The starting design was a 121-residue nanobody that sat against a largely helical surface of a bacterial DUF4440 domain-containing protein.

Target: MKANYLEESLFRELEERLLQPDVRKSAKDVMDLLADEFIEFGSSGRVFDKQQIINSLQNERIEPLTQRSITEFKTLVLATGVVLVTYRVVKYISDEQPVHSLRSSIWKLTNARWKMVFHQGTLLRES

Starting nanobody: EVQLVESGGRLVRTGGSLRLSCAASGRTSSIILMGWFRQAPGKEREVVAAITWGSGATWHADFVKGRFTISRDNAKNTVYLQMNSLKPEDTAVYYCAAIKNGQLGLNADYWGQGTQVTVSS

The two are predicted to dock like this:
Amino acid sequence: MKANYLEESLFRELEERLLQPDVRKSAKDVMDLLADEFIEFGSSGRVFDKQQIINSLQNERIEPLTQRSITEFKTLVLATGVVLVTYRVVKYISDEQPVHSLRSSIWKLTNARWKMVFHQGTLLRES
Amino acid sequence: EVQLVESGGRLVRTGGSLRLSCAASGRTSSIILMGWFRQAPGKEREVVAAITWGSGATWHADFVKGRFTISRDNAKNTVYLQMNSLKPEDTAVYYCAAIKNGQLGLNADYWGQGTQVTVSS
Repeated sequence: MKANYLEESLFRELEERLLQPDVRKSAKDVMDLLADEFIEFGSSGRVFDKQQIINSLQNERIEPLTQRSITEFKTLVLATGVVLVTYRVVKYISDEQPVHSLRSSIWKLTNARWKMVFHQGTLLRES
Repeated sequence: EVQLVESGGRLVRTGGSLRLSCAASGRTSSIILMGWFRQAPGKEREVVAAITWGSGATWHADFVKGRFTISRDNAKNTVYLQMNSLKPEDTAVYYCAAIKNGQLGLNADYWGQGTQVTVSS
């Protein structure tokens, strides 16, 4: 159980980095965390590859009053060096109801580094 | 580039206590995990304890559980290993290590030079 706890904390830290505005604006930081074959099904319904997500994040508007939090974080080892991560993101927008989404990611150990190979967001409406 | 400097290793008697320190400098914002490893003469290097840089979650190997405690001081970019109830079998060179996004195991991205801990009977 202790080893599993540390693994979960590691992946939570990796996911948290990709939510940080300063990381999202840095092409280098994002490239270091994504696999070359990365694909994202965005919560908007758009599909991004690695370069497209990097470009999209560099053009993203950052709202000072917007906060994101991760809850219900879980990891599942699918195979040696392959981990499925699932969680909920709550996004707080000023003067609006919080927006919830469910997220999944697949991380693959490549050359001794964890790289995200897949991410999907699903917006929750009035759940 | 990250640099790690250990300190605190010395000769202590069985049952004694010792605290190791590891000061990190450089581009420490890239670090996700820090840990302590040890290597006794003629043995493989082994992980002793680990701590996540951001959240502070800890892990300790079973052979030191209840005796050693890893901790950190965010303001000083320093990780500690509190070692209590020391035994002669704890004699080893202790290494501080840091990992950017890899797996904690036999390898890490950055290593200190090590500090000798010797436990006498």

CDR1 and CDR2 lay along the target helix running from Leu6 to Arg17, while CDR3 reached target Arg113 and Trp114 on a strand. Residues are numbered sequentially along each chain, not by an antibody scheme. All structures and binding outcomes here were computed predictions, and none was measured experimentally. Each variant was made by editing the best nanobody so far, called the template.

## Leu33Trp

Leu33 in CDR1 rested against target Leu6 and Leu10. Once Leu33Trp was made, the predicted interaction with the target was undermined. The variant could not be placed reliably, so its contacts were unknown, but the indole may have been too bulky beside the helix.

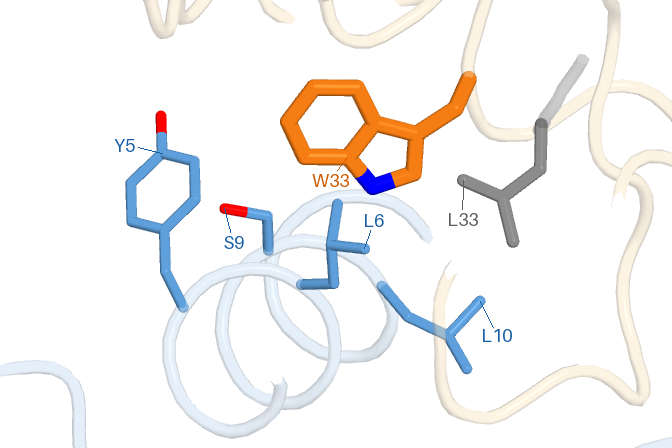
Leu33Trp is shown with the old side chain gray, the new one orange, and target Tyr5, Leu6, Ser9 and Leu10 blue. Here and below, any dashes link polar atoms that lie close in one sampled model; the text counts only contacts that most of the models share.

## Ser55Thr and Ala57Ser

In CDR2, Ser55 hydrogen-bonded to target Glu13, and Ala57 grazed target Leu6 and Ser9. With Ser55Thr and Ala57Ser, the modelled complex seemed about as tightly bound, and the template was unchanged. Thr55 kept the Glu13 bonds and reached target Glu16, while Ser57 stayed peripheral. These conservative edits probably altered too little to matter.

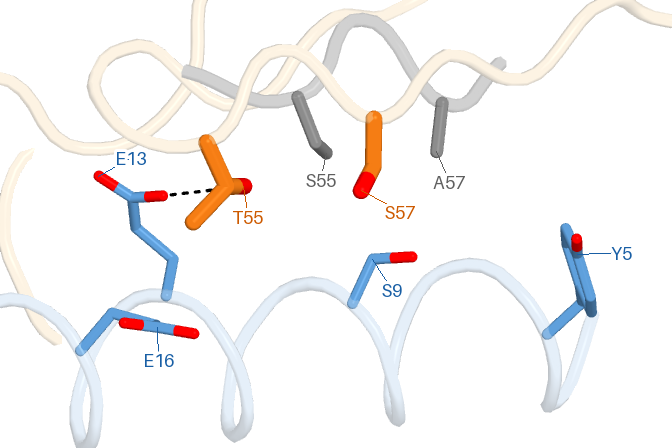
Ser55Thr and Ala57Ser are shown with target Tyr5, Ser9, Glu13 and Glu16.

## Asn101Tyr and Asp109His

In CDR3, Asn101 hydrogen-bonded to target Arg113 and the Trp114 backbone, and Asp109 formed a salt bridge with Arg113. The variant with Asn101Tyr and Asp109His was predicted to perform worse than the template. No dependable binding mode emerged. Either the loss of the compact amide or that of the negative charge could have loosened the hold on the strand.

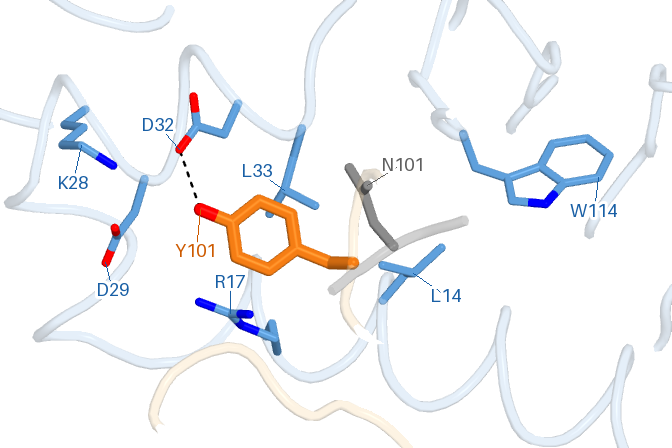
Asn101Tyr is shown among target residues including Leu14, Arg17, Asp32 and Trp114.

## Arg27Lys and Asn101Ile

Arg27 in CDR1 lay near the like-charged target Lys28, and Asn101 held the target strand. Computed against the template, Arg27Lys with Asn101Ile was negative for binding. The placement was again uncertain. Isoleucine cannot make the side-chain hydrogen bonds of asparagine, a plausible cause, although neither edit was tested alone.

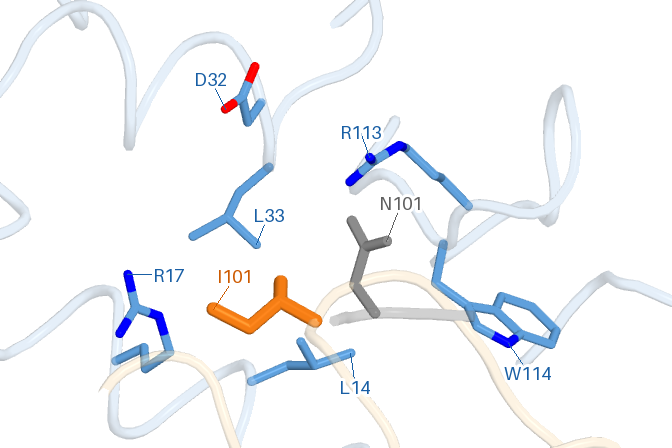
Asn101Ile is shown among target residues including Leu14, Arg113 and Trp114.

## Ser55Tyr and Ile99Asp

Ser55 bonded to target Glu13, whereas Ile99 in CDR3 had no consistent partner. Once Ser55Tyr and Ile99Asp were made, the predicted interaction was strengthened, and this variant became the template.

Tyr55 kept the backbone bond to Glu13, lay across target Arg12, Glu13 and Glu16, and hydrogen-bonded to Arg12 and Glu16. Asp99 formed a salt bridge with target Arg113, and binder Arg27 and Ser29 engaged target Asp22. Both a ring covering long polar side chains and an acid facing arginine could have helped, but their shares were not separable.

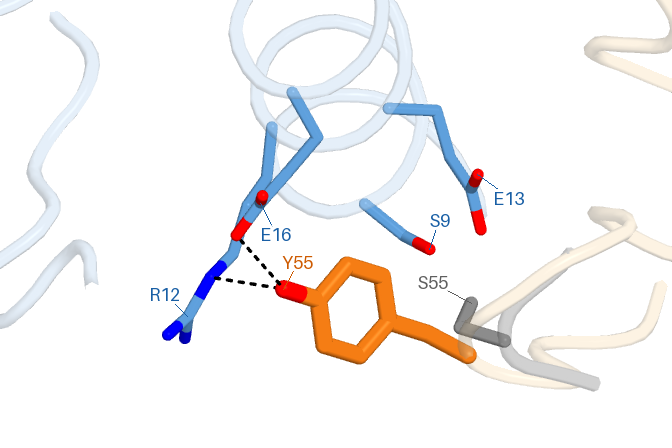
Ser55Tyr is shown with target Ser9, Arg12, Glu13 and Glu16.

## Trp53His

Trp53 in CDR2 only brushed target Glu13. With Trp53His, the modelled complex seemed about as tightly bound, and the edit was not kept. His53 was equally marginal, while binder Thr52 switched its hydrogen bond from target Ser9 to Glu13. The side chain at position 53 appeared to contribute little.

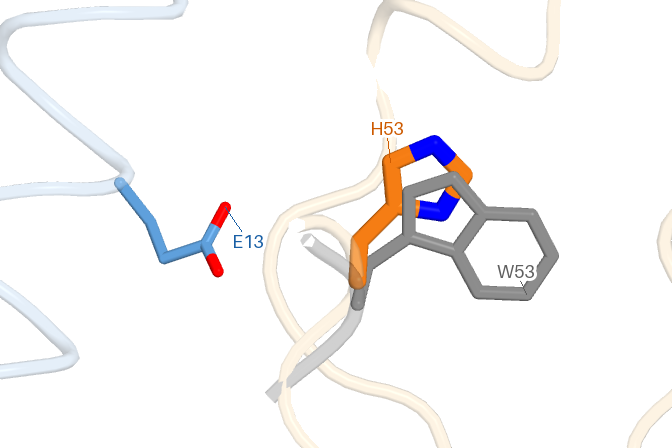
Trp53His is shown with target Glu13.

## Thr52His

Thr52 in CDR2 hydrogen-bonded to target Ser9 and pressed against Glu13. The Thr52His variant was predicted to perform far worse than the template. It had no trustworthy placement, but a position so close to the helix probably had room for a small hydroxyl side chain and not for a ring.

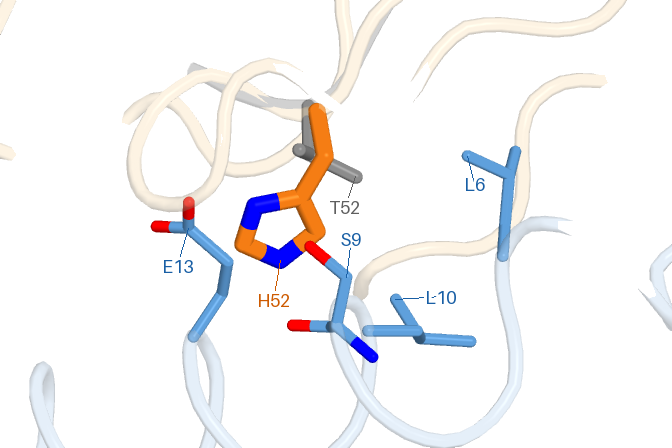
Thr52His is laid onto the earlier design's pose, beside target Leu6, Ser9, Leu10 and Glu13.

## Ser30Arg and Ile32Val

In CDR1, Ser30 skimmed target Arg17, and Ile32 sat against target Glu13, Leu14 and Arg17. Computed against the template, Ser30Arg with Ile32Val was positive for binding, and both edits were carried forward.

Arg30 formed a salt bridge with target Asp29 and a backbone hydrogen bond to Arg17, as binder Lys100 also gained a backbone bond to Arg17. Val32 kept the same partners as isoleucine. The new polar contacts may have outweighed repulsion between Arg30 and Arg17, though the smaller valine could also have contributed.

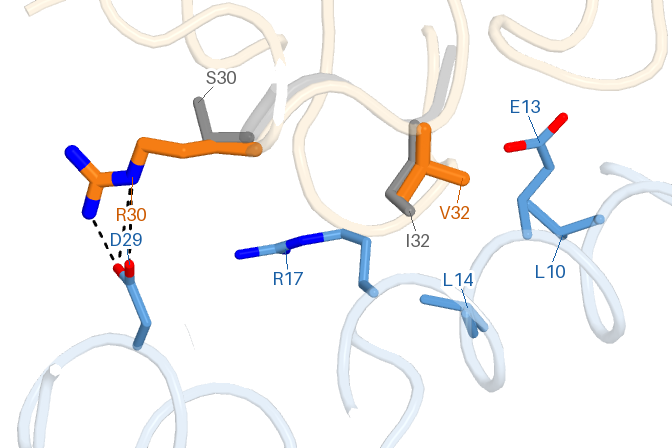
Ser30Arg and Ile32Val are shown with target Leu10, Glu13, Leu14, Arg17 and Asp29.

## Gly102Ala

Gly102 in CDR3 made only glancing contact with target Ala3 and Leu10. Once Gly102Ala was made, the predicted interaction was undermined. Ala102, along with binder Leu33 and Thr52, settled against Leu10, but Val32 lost its contact with target Arg17. The added methyl may have shifted the nanobody or restricted a loop shape that depended on glycine.

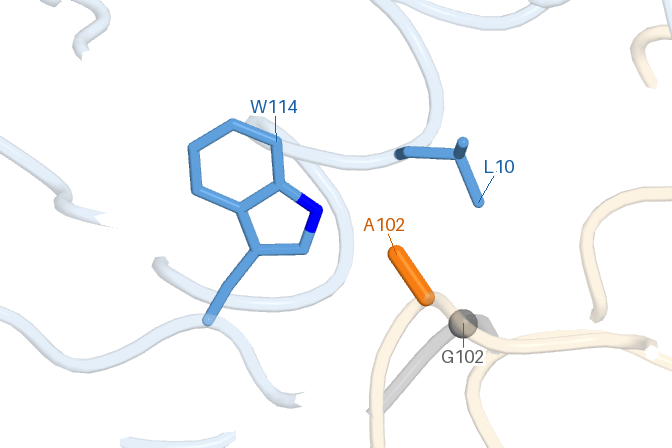
Gly102Ala is shown with target Leu10 and Trp114.

## Val32Leu and Tyr55Arg

Val32 touched target Glu13, Leu14 and Arg17, and Tyr55 covered target Arg12, Glu13 and Glu16. With Val32Leu and Tyr55Arg, the modelled complex seemed more loosely bound. Arg55 paired with Glu16 but brought positive charge close to Arg12. Leu32 reached target Leu10, while binder Arg27 and Ser29 lost bonds to target Asp29 and Asp22, respectively. Charge repulsion or a displaced CDR1 could have been responsible.

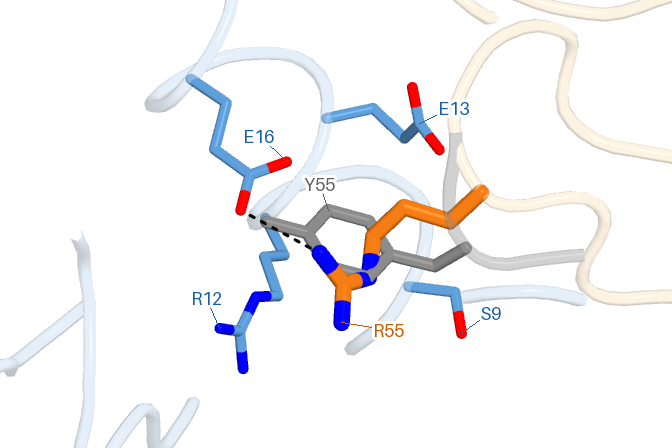
Tyr55Arg is shown with target Ser9, Arg12, Glu13 and Glu16.

## Leu33Phe and Leu104Ile

Leu33 now only grazed target Leu6, and Leu104 in CDR3 lay against target Met1. The variant with Leu33Phe and Leu104Ile was predicted to perform far worse than the template. Ile104 retained Met1, but Phe33 found no stable partner. Binder Val32 lost target Leu14, and Thr52 lost its bond to target Ser9. Together with Leu33Trp, this suggested that a ring at position 33 disturbed its neighbours, although Ile104 could not be excluded.

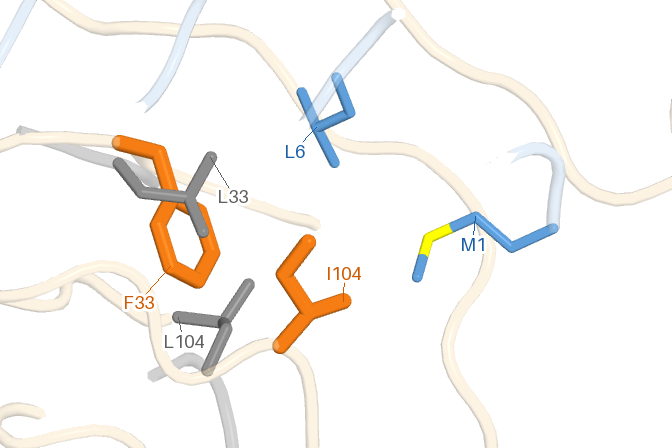
Leu33Phe and Leu104Ile are shown with target Met1 and Leu6.

## Ser29His and Lys100Glu

Ser29 in CDR1 hydrogen-bonded to target Asp22, while Lys100 in CDR3 bonded through its backbone to target Arg17 and lay near Lys28. Computed against the template, Ser29His with Lys100Glu was negative for binding. His29 traded Asp22 for a backbone bond to Arg17, and Glu100 hardly reached the target. Salt bridges from binder Arg27 to target Asp29 and from binder Asp99 to target Arg113 also disappeared. These losses probably outweighed any relief of repulsion near Lys28.

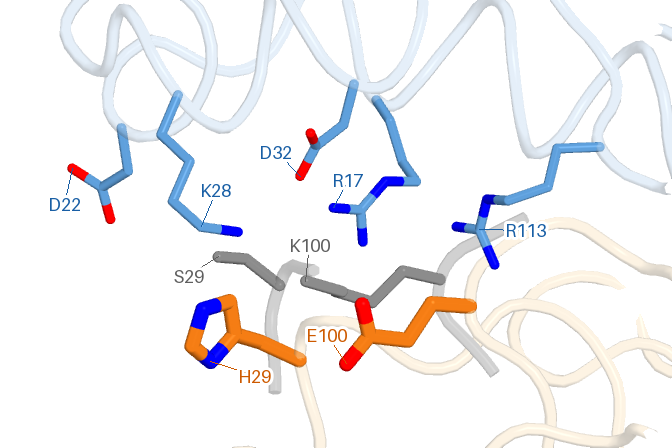
Ser29His and Lys100Glu are shown with target Arg17, Asp22, Lys28, Asp32 and Arg113.

## Leu33Met

Leu33 remained in light contact with target Leu6. Once Leu33Met was made, the predicted interaction was roughly preserved, and the template kept leucine. Met33 made fuller contact with Leu6 to no evident benefit. Its flexible chain presumably fitted where rigid rings had not.

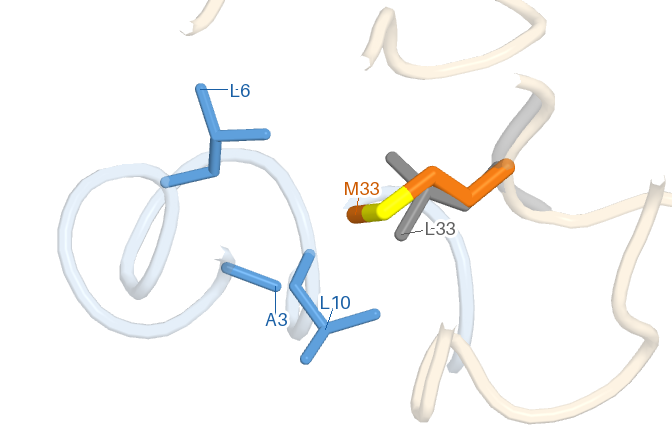
Leu33Met is shown with target Ala3, Leu6 and Leu10.

## Gly54Tyr

Gly54 in CDR2 offered only a backbone hydrogen bond to target Glu13. With Gly54Tyr, the modelled complex seemed more tightly bound, and this variant became the template.

Tyr54 kept that bond and spread over target Glu13, Glu16, Arg17 and Gln20. Binder Thr52 and the Trp53 backbone also bonded to Glu13, although Thr52 released target Ser9, and Tyr55 lost its Arg12 hydrogen bond and its packing against Glu13. The ring likely helped by covering helix surface that glycine had left open.

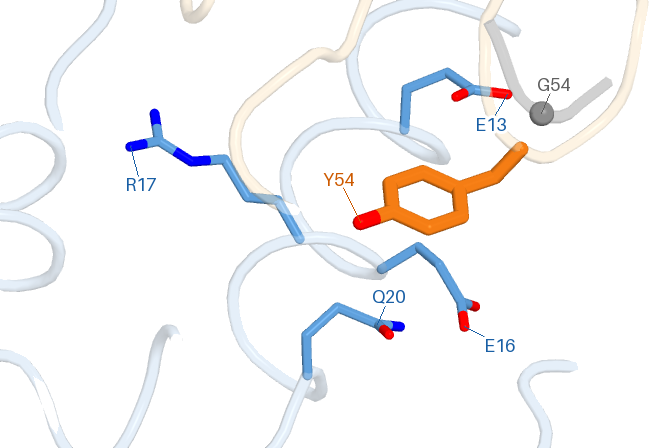
Gly54Tyr is shown with target Glu13, Glu16, Arg17 and Gln20.

## Val32Asn and Gln103Trp

Val32 sat against target Glu13, Leu14 and Arg17, and Gln103 in CDR3 against target Ala112. The variant with Val32Asn and Gln103Trp was predicted to perform far worse than the template. Asn32 lost Arg17, and Trp103 instead engaged target Met1, Ala3 and Tyr5. CDR3 gained salt bridges, but binder Arg27 let go of target Asp22. A polar amide against Leu14 or a redirected CDR3 could each have been costly.

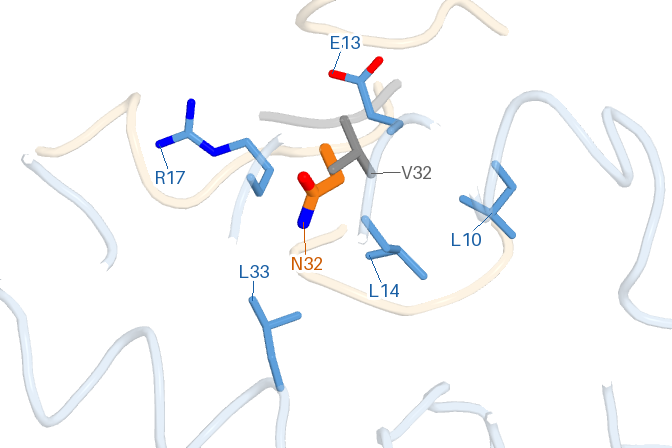
Val32Asn is shown with target Leu10, Glu13, Leu14, Arg17 and Leu33.

## Ser29Glu and Gly102Ile

Ser29 touched target Gln20 and hydrogen-bonded to Asp22, while Gly102 brushed target Leu10. Computed against the template, Ser29Glu with Gly102Ile was negative for binding. Glu29 placed an acid beside Asp22, which lost its salt bridge with binder Arg27. Ile102 nestled against target Leu10, Phe11, Leu14 and Trp114, but this apparently did not offset the repulsion, the loss of glycine, or both.

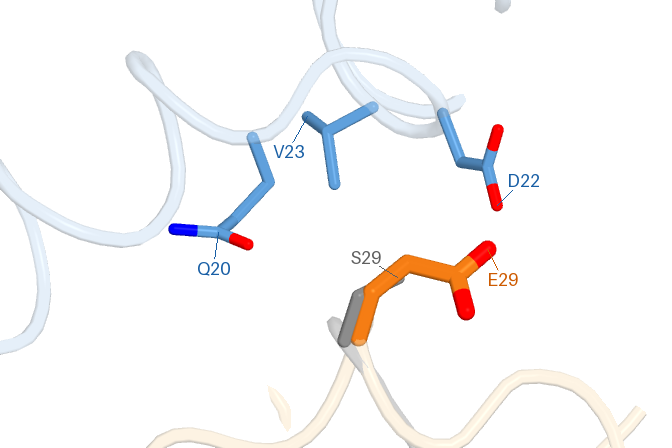
Ser29Glu is shown with target Gln20, Asp22 and Val23.

## Final design and target preferences

The best design carried Ser30Arg, Ile32Val, Gly54Tyr, Ser55Tyr and Ile99Asp. It was predicted to bind far better than the starting nanobody, with a confidently modelled interface.

Final nanobody: EVQLVESGGRLVRTGGSLRLSCAASGRTSRIVLMGWFRQAPGKEREVVAAITWYYGATWHADFVKGRFTISRDNAKNTVYLQMNSLKPEDTAVYYCAADKNGQLGLNADYWGQGTQVTVSS

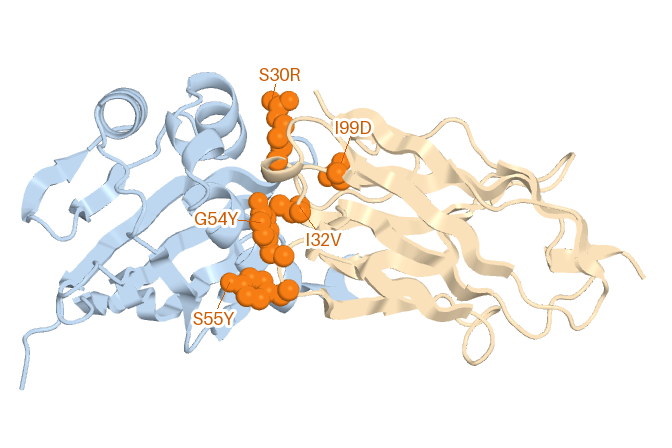
The whole final complex is shown with the target pale blue, the binder pale orange, and side chains that differ from the start as orange spheres.

The predictions favored a CDR2 gathered around target Glu13, with a small hydroxyl at binder position 52, backbone hydrogen bonds from 53 to 55, and tyrosines at 54 and 55 covering the charged helix face. In CDR1, they favored a compact hydrophobic residue at 32, with serine at 29 and arginines at 27 and 30 facing target Asp22 and Asp29. In CDR3, Asn101 and Asp109 held the strand at target Arg113 and Trp114. Binder Asp99 was retained, but its salt bridge was absent from the final interface, leaving its value uncertain.

The predictions disfavored rings at binder positions 33 and 52 and replacement of Gly102. Paired edits also cautioned, less firmly, against an acid at 29, a polar residue at 32, arginine at 55 and loss of Asn101. Added hydrophobic contact around target Leu10 did not bring better predicted binding.